# Side-chain chemistry of a nanobody against a fimbrial subunit

A surface of β-strands and loops asks a binder to accommodate polar, charged and hydrophobic groups side by side, and to compensate for the water it displaces. The site studied here, on a fimbrial subunit from Pseudomonadota, posed this problem to a nanobody (VHH).

Target sequence, possibly a single domain: MPQTANRKPQTANRKPQTANRKPQLGAVLGVLALLGPPAHAADGLITITGEITDTTCKIEGKEPPHNLLVTLPKISTSALKTAGQTAGSTLFTIKLTDCPASLSGKVSAYFEHGSTTDFDTDNLIAYTPSADVTAAAATLPASPGTVAQNVQIQIANTDGTQVKLGHPFAEQNSATFTLVNTSSSDTHKTATLRYLARYVKTGDSAISAGKVVSYVQYSIAYP

Starting nanobody: QVQLVESGGGLVQPGGSLRLSCAASGFTFSSSVMTWVRQAPGKGPEWIADIIVDGTTHRDDSTKGRFTISRDNAKNTLYLQMTSLKPEDTALYYCTAAVLLPEEPGTERDYRGPGTQVTVSS

Predicted complex (target, then binder):
Amino acid sequence: MPQTANRKPQTANRKPQTANRKPQLGAVLGVLALLGPPAHAADGLITITGEITDTTCKIEGKEPPHNLLVTLPKISTSALKTAGQTAGSTLFTIKLTDCPASLSGKVSAYFEHGSTTDFDTDNLIAYTPSADVTAAAATLPASPGTVAQNVQIQIANTDGTQVKLGHPFAEQNSATFTLVNTSSSDTHKTATLRYLARYVKTGDSAISAGKVVSYVQYSIAYP
Amino acid sequence: QVQLVESGGGLVQPGGSLRLSCAASGFTFSSSVMTWVRQAPGKGPEWIADIIVDGTTHRDDSTKGRFTISRDNAKNTLYLQMTSLKPEDTALYYCTAAVLLPEEPGTERDYRGPGTQVTVSS
Repeated sequence: MPQTANRKPQTANRKPQTANRKPQLGAVLGVLALLGPPAHAADGLITITGEITDTTCKIEGKEPPHNLLVTLPKISTSALKTAGQTAGSTLFTIKLTDCPASLSGKVSAYFEHGSTTDFDTDNLIAYTPSADVTAAAATLPASPGTVAQNVQIQIANTDGTQVKLGHPFAEQNSATFTLVNTSSSDTHKTATLRYLARYVKTGDSAISAGKVVSYVQYSIAYP
Repeated sequence: QVQLVESGGGLVQPGGSLRLSCAASGFTFSSSVMTWVRQAPGKGPEWIADIIVDGTTHRDDSTKGRFTISRDNAKNTLYLQMTSLKPEDTALYYCTAAVLLPEEPGTERDYRGPGTQVTVSS
């Protein structure tokens, strides 16, 4: 079957197989029905929209990507006794620089959920790494280590409220930051995005002592 | 109206000490991350330290042990205690505030003061 061809890509509707199959098996001529667009027999149609821009900032004075290492303090297991308790809150920043002067409004970090996201707790899964991690990773590891029990890593706003990593961008609760001029004489824009990383107790059982790591990819959400 | 006004700068000899103040008004001071920044003539701004809502501080290694950031929420004032001052510490020192905008929940905007001059010279 051809294949009459392809309307690109909406969408959406009904399609393919085949090998070519041998039709192979015996030559059977079917009647091609030339119907108008079929009514969809599925349960519904999902429309996905977005926008891509090149009116963007540098990060810390350089073109993206910008990879960060955030080191939490060494804490006692006794600091994390009850599920939901947090400890070791550590500020990290993403400094947007050299934003075009025409760019205005607010920016935020979108923390991209993925294999390191616990969708039930909205935290990062913590792993016991096989070797010390002393440098920022450039890519999300496929095998970050053994899952640490009863503890996770949480991203929060500076007011202490959680950034909900398992939620879509609009519901993630990531703080927004107003773009301002770099100086009175430099109308390029700048913003400093500020967040906390911290340990969080997730289960009722004791936390085992040991090193932990996690990873999250981020993008800047532009206005 | 957000205002930040720095004071306590001046001329001091090498090895001396100064305490800078940043008086804040027009926002909820106790809920804001506060920062000290310096800028020498002809150079870009240099971050020194910040202090977050719970009192935790983060400092640049080059001034660690000599400069201490603190805040007094009752007086809406940020401080920078500087000791063992060197000629290379000569700069304009200003504070910044990450202000939570009450009319735009979940949004911060950075403000800075005009700064106070510190000159370290014999």

All structures and outcomes were computed by prediction, and none was measured experimentally. Each mutant was made from, and compared with, the best design so far, called the incumbent. Numbering is sequential along each chain and follows no antibody scheme. Residues are the binder's unless assigned to the target.

## Nonpolar contacts in CDR2 and CDR3

I52V, in CDR2, sharply decreased predicted affinity. The isoleucine had rested against target L91, whereas the mutant could not be placed on the target with confidence. Valine is one carbon smaller and may have fallen short of this hydrophobic contact.

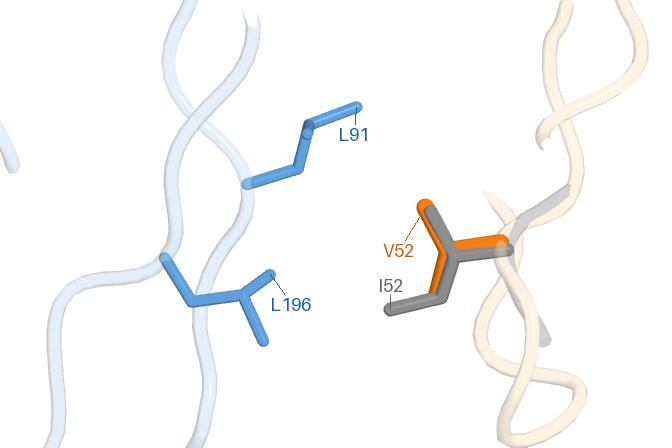
I52V laid onto the earlier design's pose, with the old side chain in gray, the new one in orange and target L91 and L196 in blue. In every panel, a dashed line is a polar contact in that particular model; the discussion ignores those that don't recur across predictions.

The CDR3 mutant A98D was predicted to bind far more weakly. Alanine had lain against target R194, and although aspartate can pair with arginine, no reliable complex emerged. The position may have been too confined for a carboxylate. The starting design remained the incumbent.

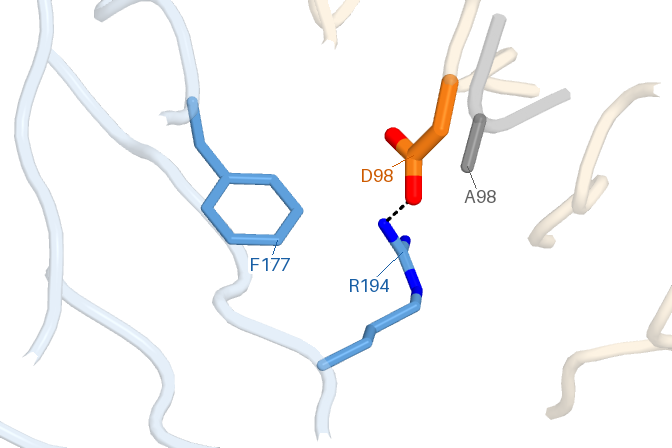
A98D with target F177 and R194.

## CDR3 along the target strand

G106L increased predicted affinity and became the incumbent. Glycine had offered only backbone hydrogen bonds, to target T176. Leucine kept the backbone pairing and added contacts with target N157, N173 and A175, while E108 gained a backbone hydrogen bond to target T178. Covering this previously unused surface probably explained the benefit.

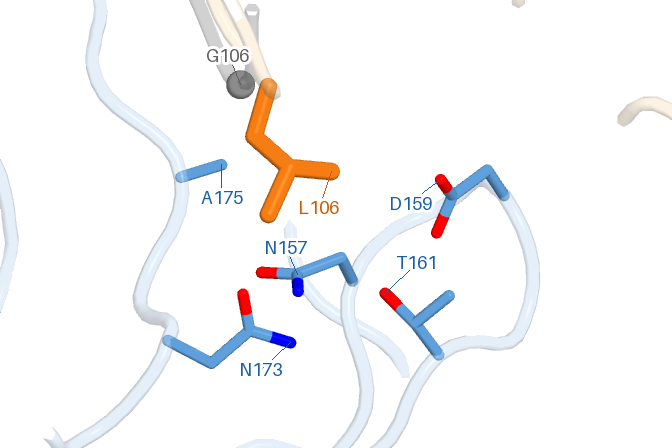
G106L among target N157, N173 and A175.

The T107E mutant underperformed in silico by a wide margin. Threonine had touched target K106 and hydrogen-bonded to target T176, but glutamate left the binding mode uncertain. Despite the nearby positive charge, the longer acidic side chain apparently could not replace a compact hydroxyl-bearing one.

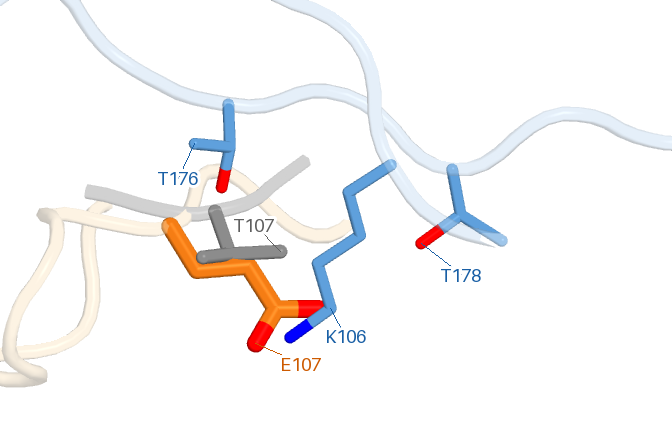
T107E with target K106, T176 and T178.

With L106Y, predicted affinity was lower, and leucine stayed. Tyrosine still met target N157 and A175 and reached target D159, but lost the contact with target N173 and the backbone pairing with target T176. Accommodating the ring may have pulled the main chain out of position.

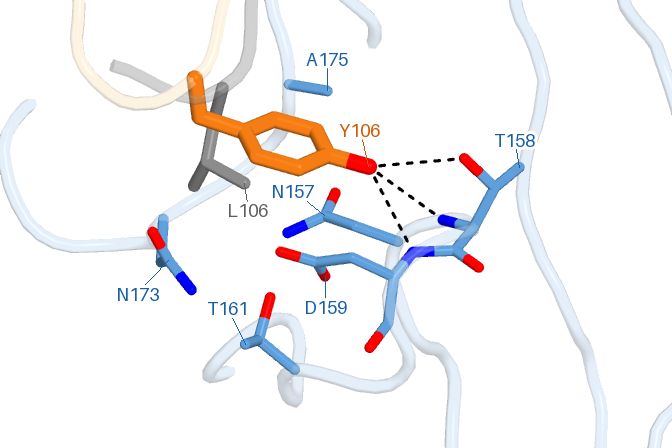
L106Y near target N157, D159, N173 and A175.

The double mutant L106F/E108N was expected to be a much weaker binder, and it gave no dependable model of the complex. Along with the leucine, it removed a glutamate that had formed a salt bridge with target R194 and a hydrogen bond with target T158. The effects of the two mutations could not be separated, and neither was kept.

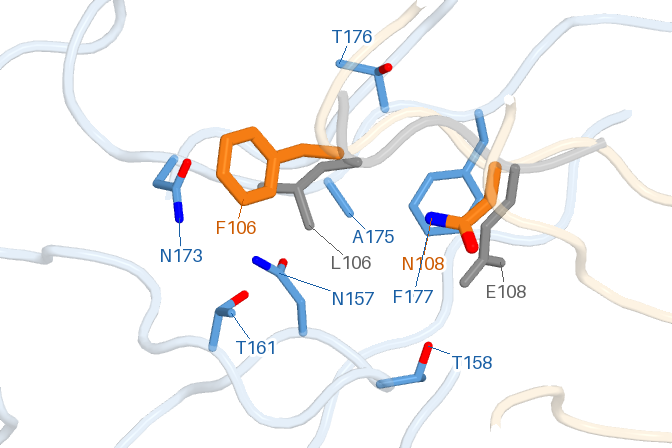
L106F and E108N with target N157, T158, A175, T176 and F177.

## The surface around target T158 and R194

V33L, in CDR1, decreased predicted affinity and was set aside. Valine had touched target T158 and R194, while leucine touched target L91 and R194. Exchanging a threonine neighbor for a more hydrophobic one did not help, suggesting that the shorter side chain fitted this space better.

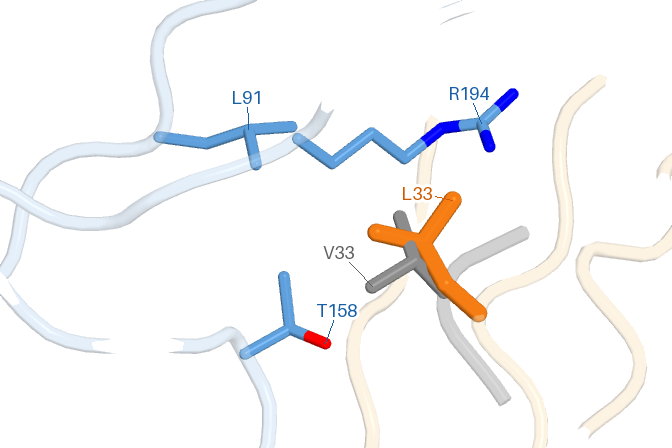
V33L with target L91, T158 and R194.

E108Y, in CDR3, was predicted to bind far more tightly and was carried forward. Tyrosine gave up the salt bridge to target R194 and the hydrogen bond to target T158. It retained backbone pairing with target T176 and T178, remained against target F177 and added target A175. An aromatic ring probably suited this alanine and phenylalanine patch better than a carboxylate, which is costly to strip of water.

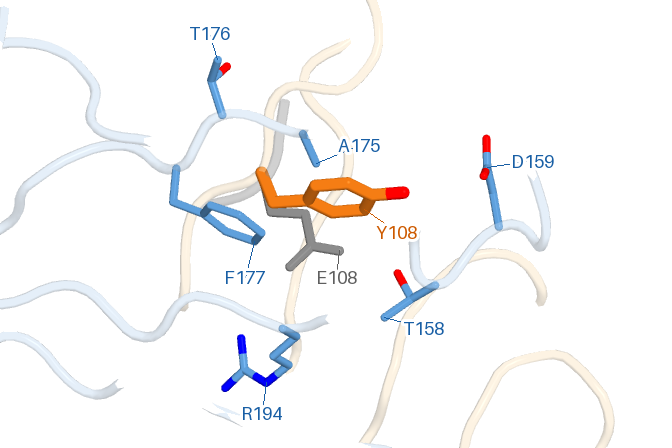
E108Y with target T158, A175, F177 and R194.

The CDR2 mutant D50M underperformed the new incumbent in silico. Methionine preserved the aspartate's contact with target L91 and also reached target R194, but I52 lost contact with the former and A98 with the latter. The long side chain may have gained its reach at their expense.

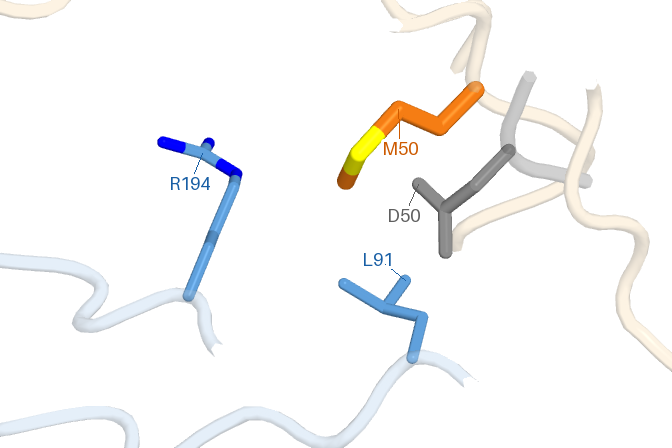
D50M beside target L91 and R194.

Together, V33T and D110N greatly lowered predicted affinity, and no trustworthy pose was obtained. One mutation put a hydroxyl where valine had met target T158 and R194; the other neutralized a CDR3 aspartate that had formed a salt bridge with target R194. Loss of the charge pair was a plausible cause, although neither mutation was tested alone.

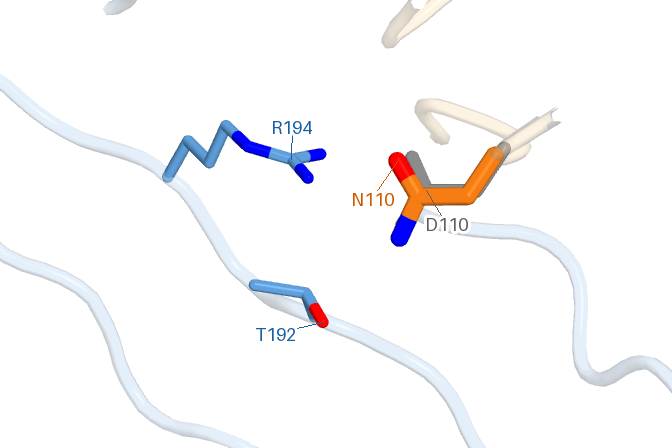
D110N laid onto the earlier design's pose, with target T192 and R194.

## The CDR2 side of the interface

V53H was expected to be a weaker binder and was not retained. Valine had only grazed target T158, whereas histidine hydrogen-bonded to that residue's backbone and contacted target D159. These added contacts did not explain the result.

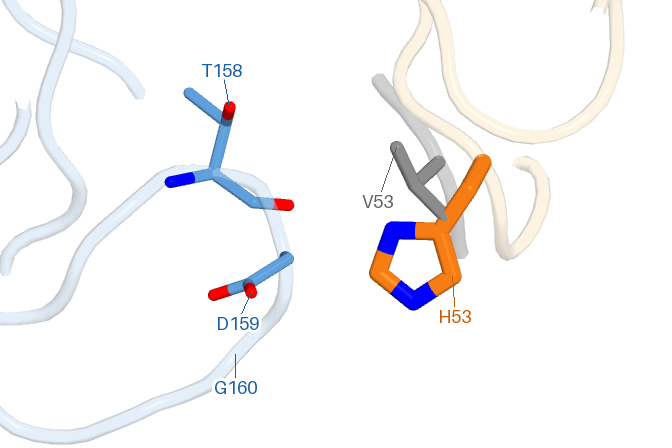
V53H with target T158, D159 and G160.

The D50T/H58F mutant outperformed the incumbent in silico and replaced it. Position 50 stayed against target L91. Phenylalanine lost the histidine's hydrogen bond to the backbone of target L91, but extended its contacts from target T90 and L91 to include target S89 and L196. Meanwhile, I52 exchanged target L91 for target T158, and V33 and A98 lost contact with target R194. A less polar covering for the target's leucines may have helped, but neither mutation could be credited alone.

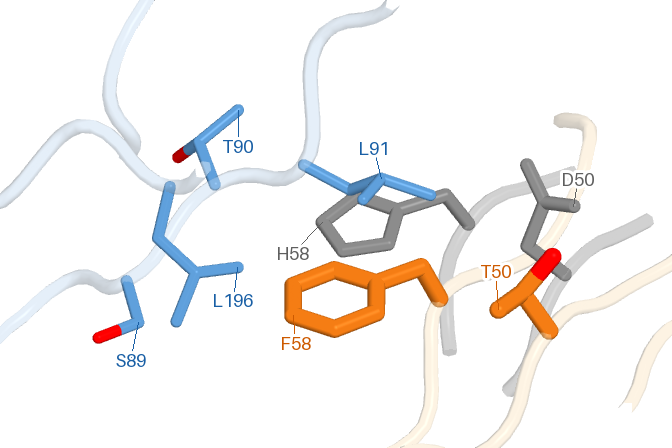
D50T and H58F with target S89, T90, L91 and L196.

## Charged residues of CDR3

Predicted affinity was much lower for E104N/R109Y, and the pair was dropped. At position 104, a salt bridge with target K106 became a hydrogen bond. R109 had lain across target T178 and V180, whereas tyrosine reached only the first. Either loss could have mattered, and a new hydrogen bond from Y108 to target T158 apparently did not compensate.

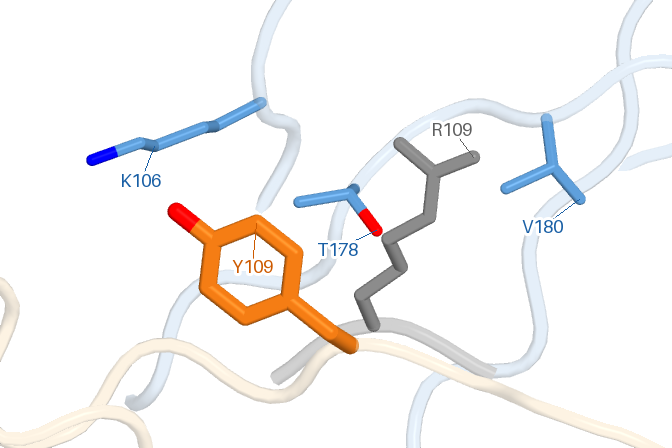
R109Y with target K106, T178 and V180.

D110K was predicted to bind much more weakly, leaving the incumbent in place. The aspartate had paired with target R194, and the lysine mutant had no well-defined placement. Charge reversal would remove that salt bridge and could add repulsion, a reading consistent with the earlier mutant containing D110N.

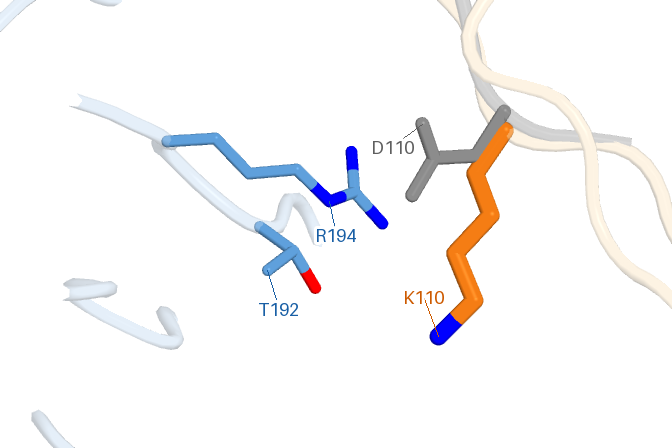
D110K laid onto the earlier design's pose, beside target T192 and R194.

## The interface as a whole

The best design carried D50T, H58F, G106L and E108Y. Its interface was modelled with confidence, and its predicted affinity was far higher than that of the starting nanobody.

Final nanobody: QVQLVESGGGLVQPGGSLRLSCAASGFTFSSSVMTWVRQAPGKGPEWIATIIVDGTTFRDDSTKGRFTISRDNAKNTLYLQMTSLKPEDTALYYCTAAVLLPEEPLTYRDYRGPGTQVTVSS

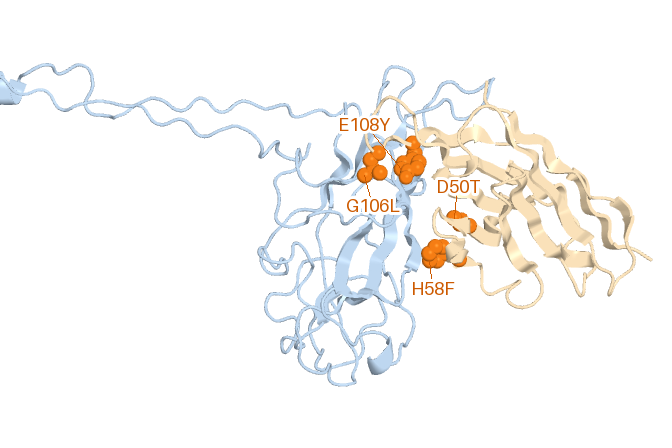
The final complex, with the target in pale blue, the binder in pale orange and side chains that differ from the start as orange spheres.

The predictions favored a CDR3 whose backbone paired with target T176 and T178, presenting leucine at 106, a small hydrogen-bonding threonine at 107 and tyrosine at 108 against target A175 and F177. They also favored an acidic residue at 110 opposite target R194, while E104 and R109 were supported only as a pair. Across target L91, T158 and L196, the preferred surface was largely nonpolar, with valine at 33, isoleucine at 52, and threonine at 50 combined with phenylalanine at 58.

The predictions argued against acidic residues at 98 or 107, positive charge at 110, tyrosine at 106, a shorter side chain at 52, and the larger replacements tried at 33, 50 and 53. Overall, they favored added nonpolar contact where it fitted, with the backbone pairing and the salt bridges from E104 and D110 left intact.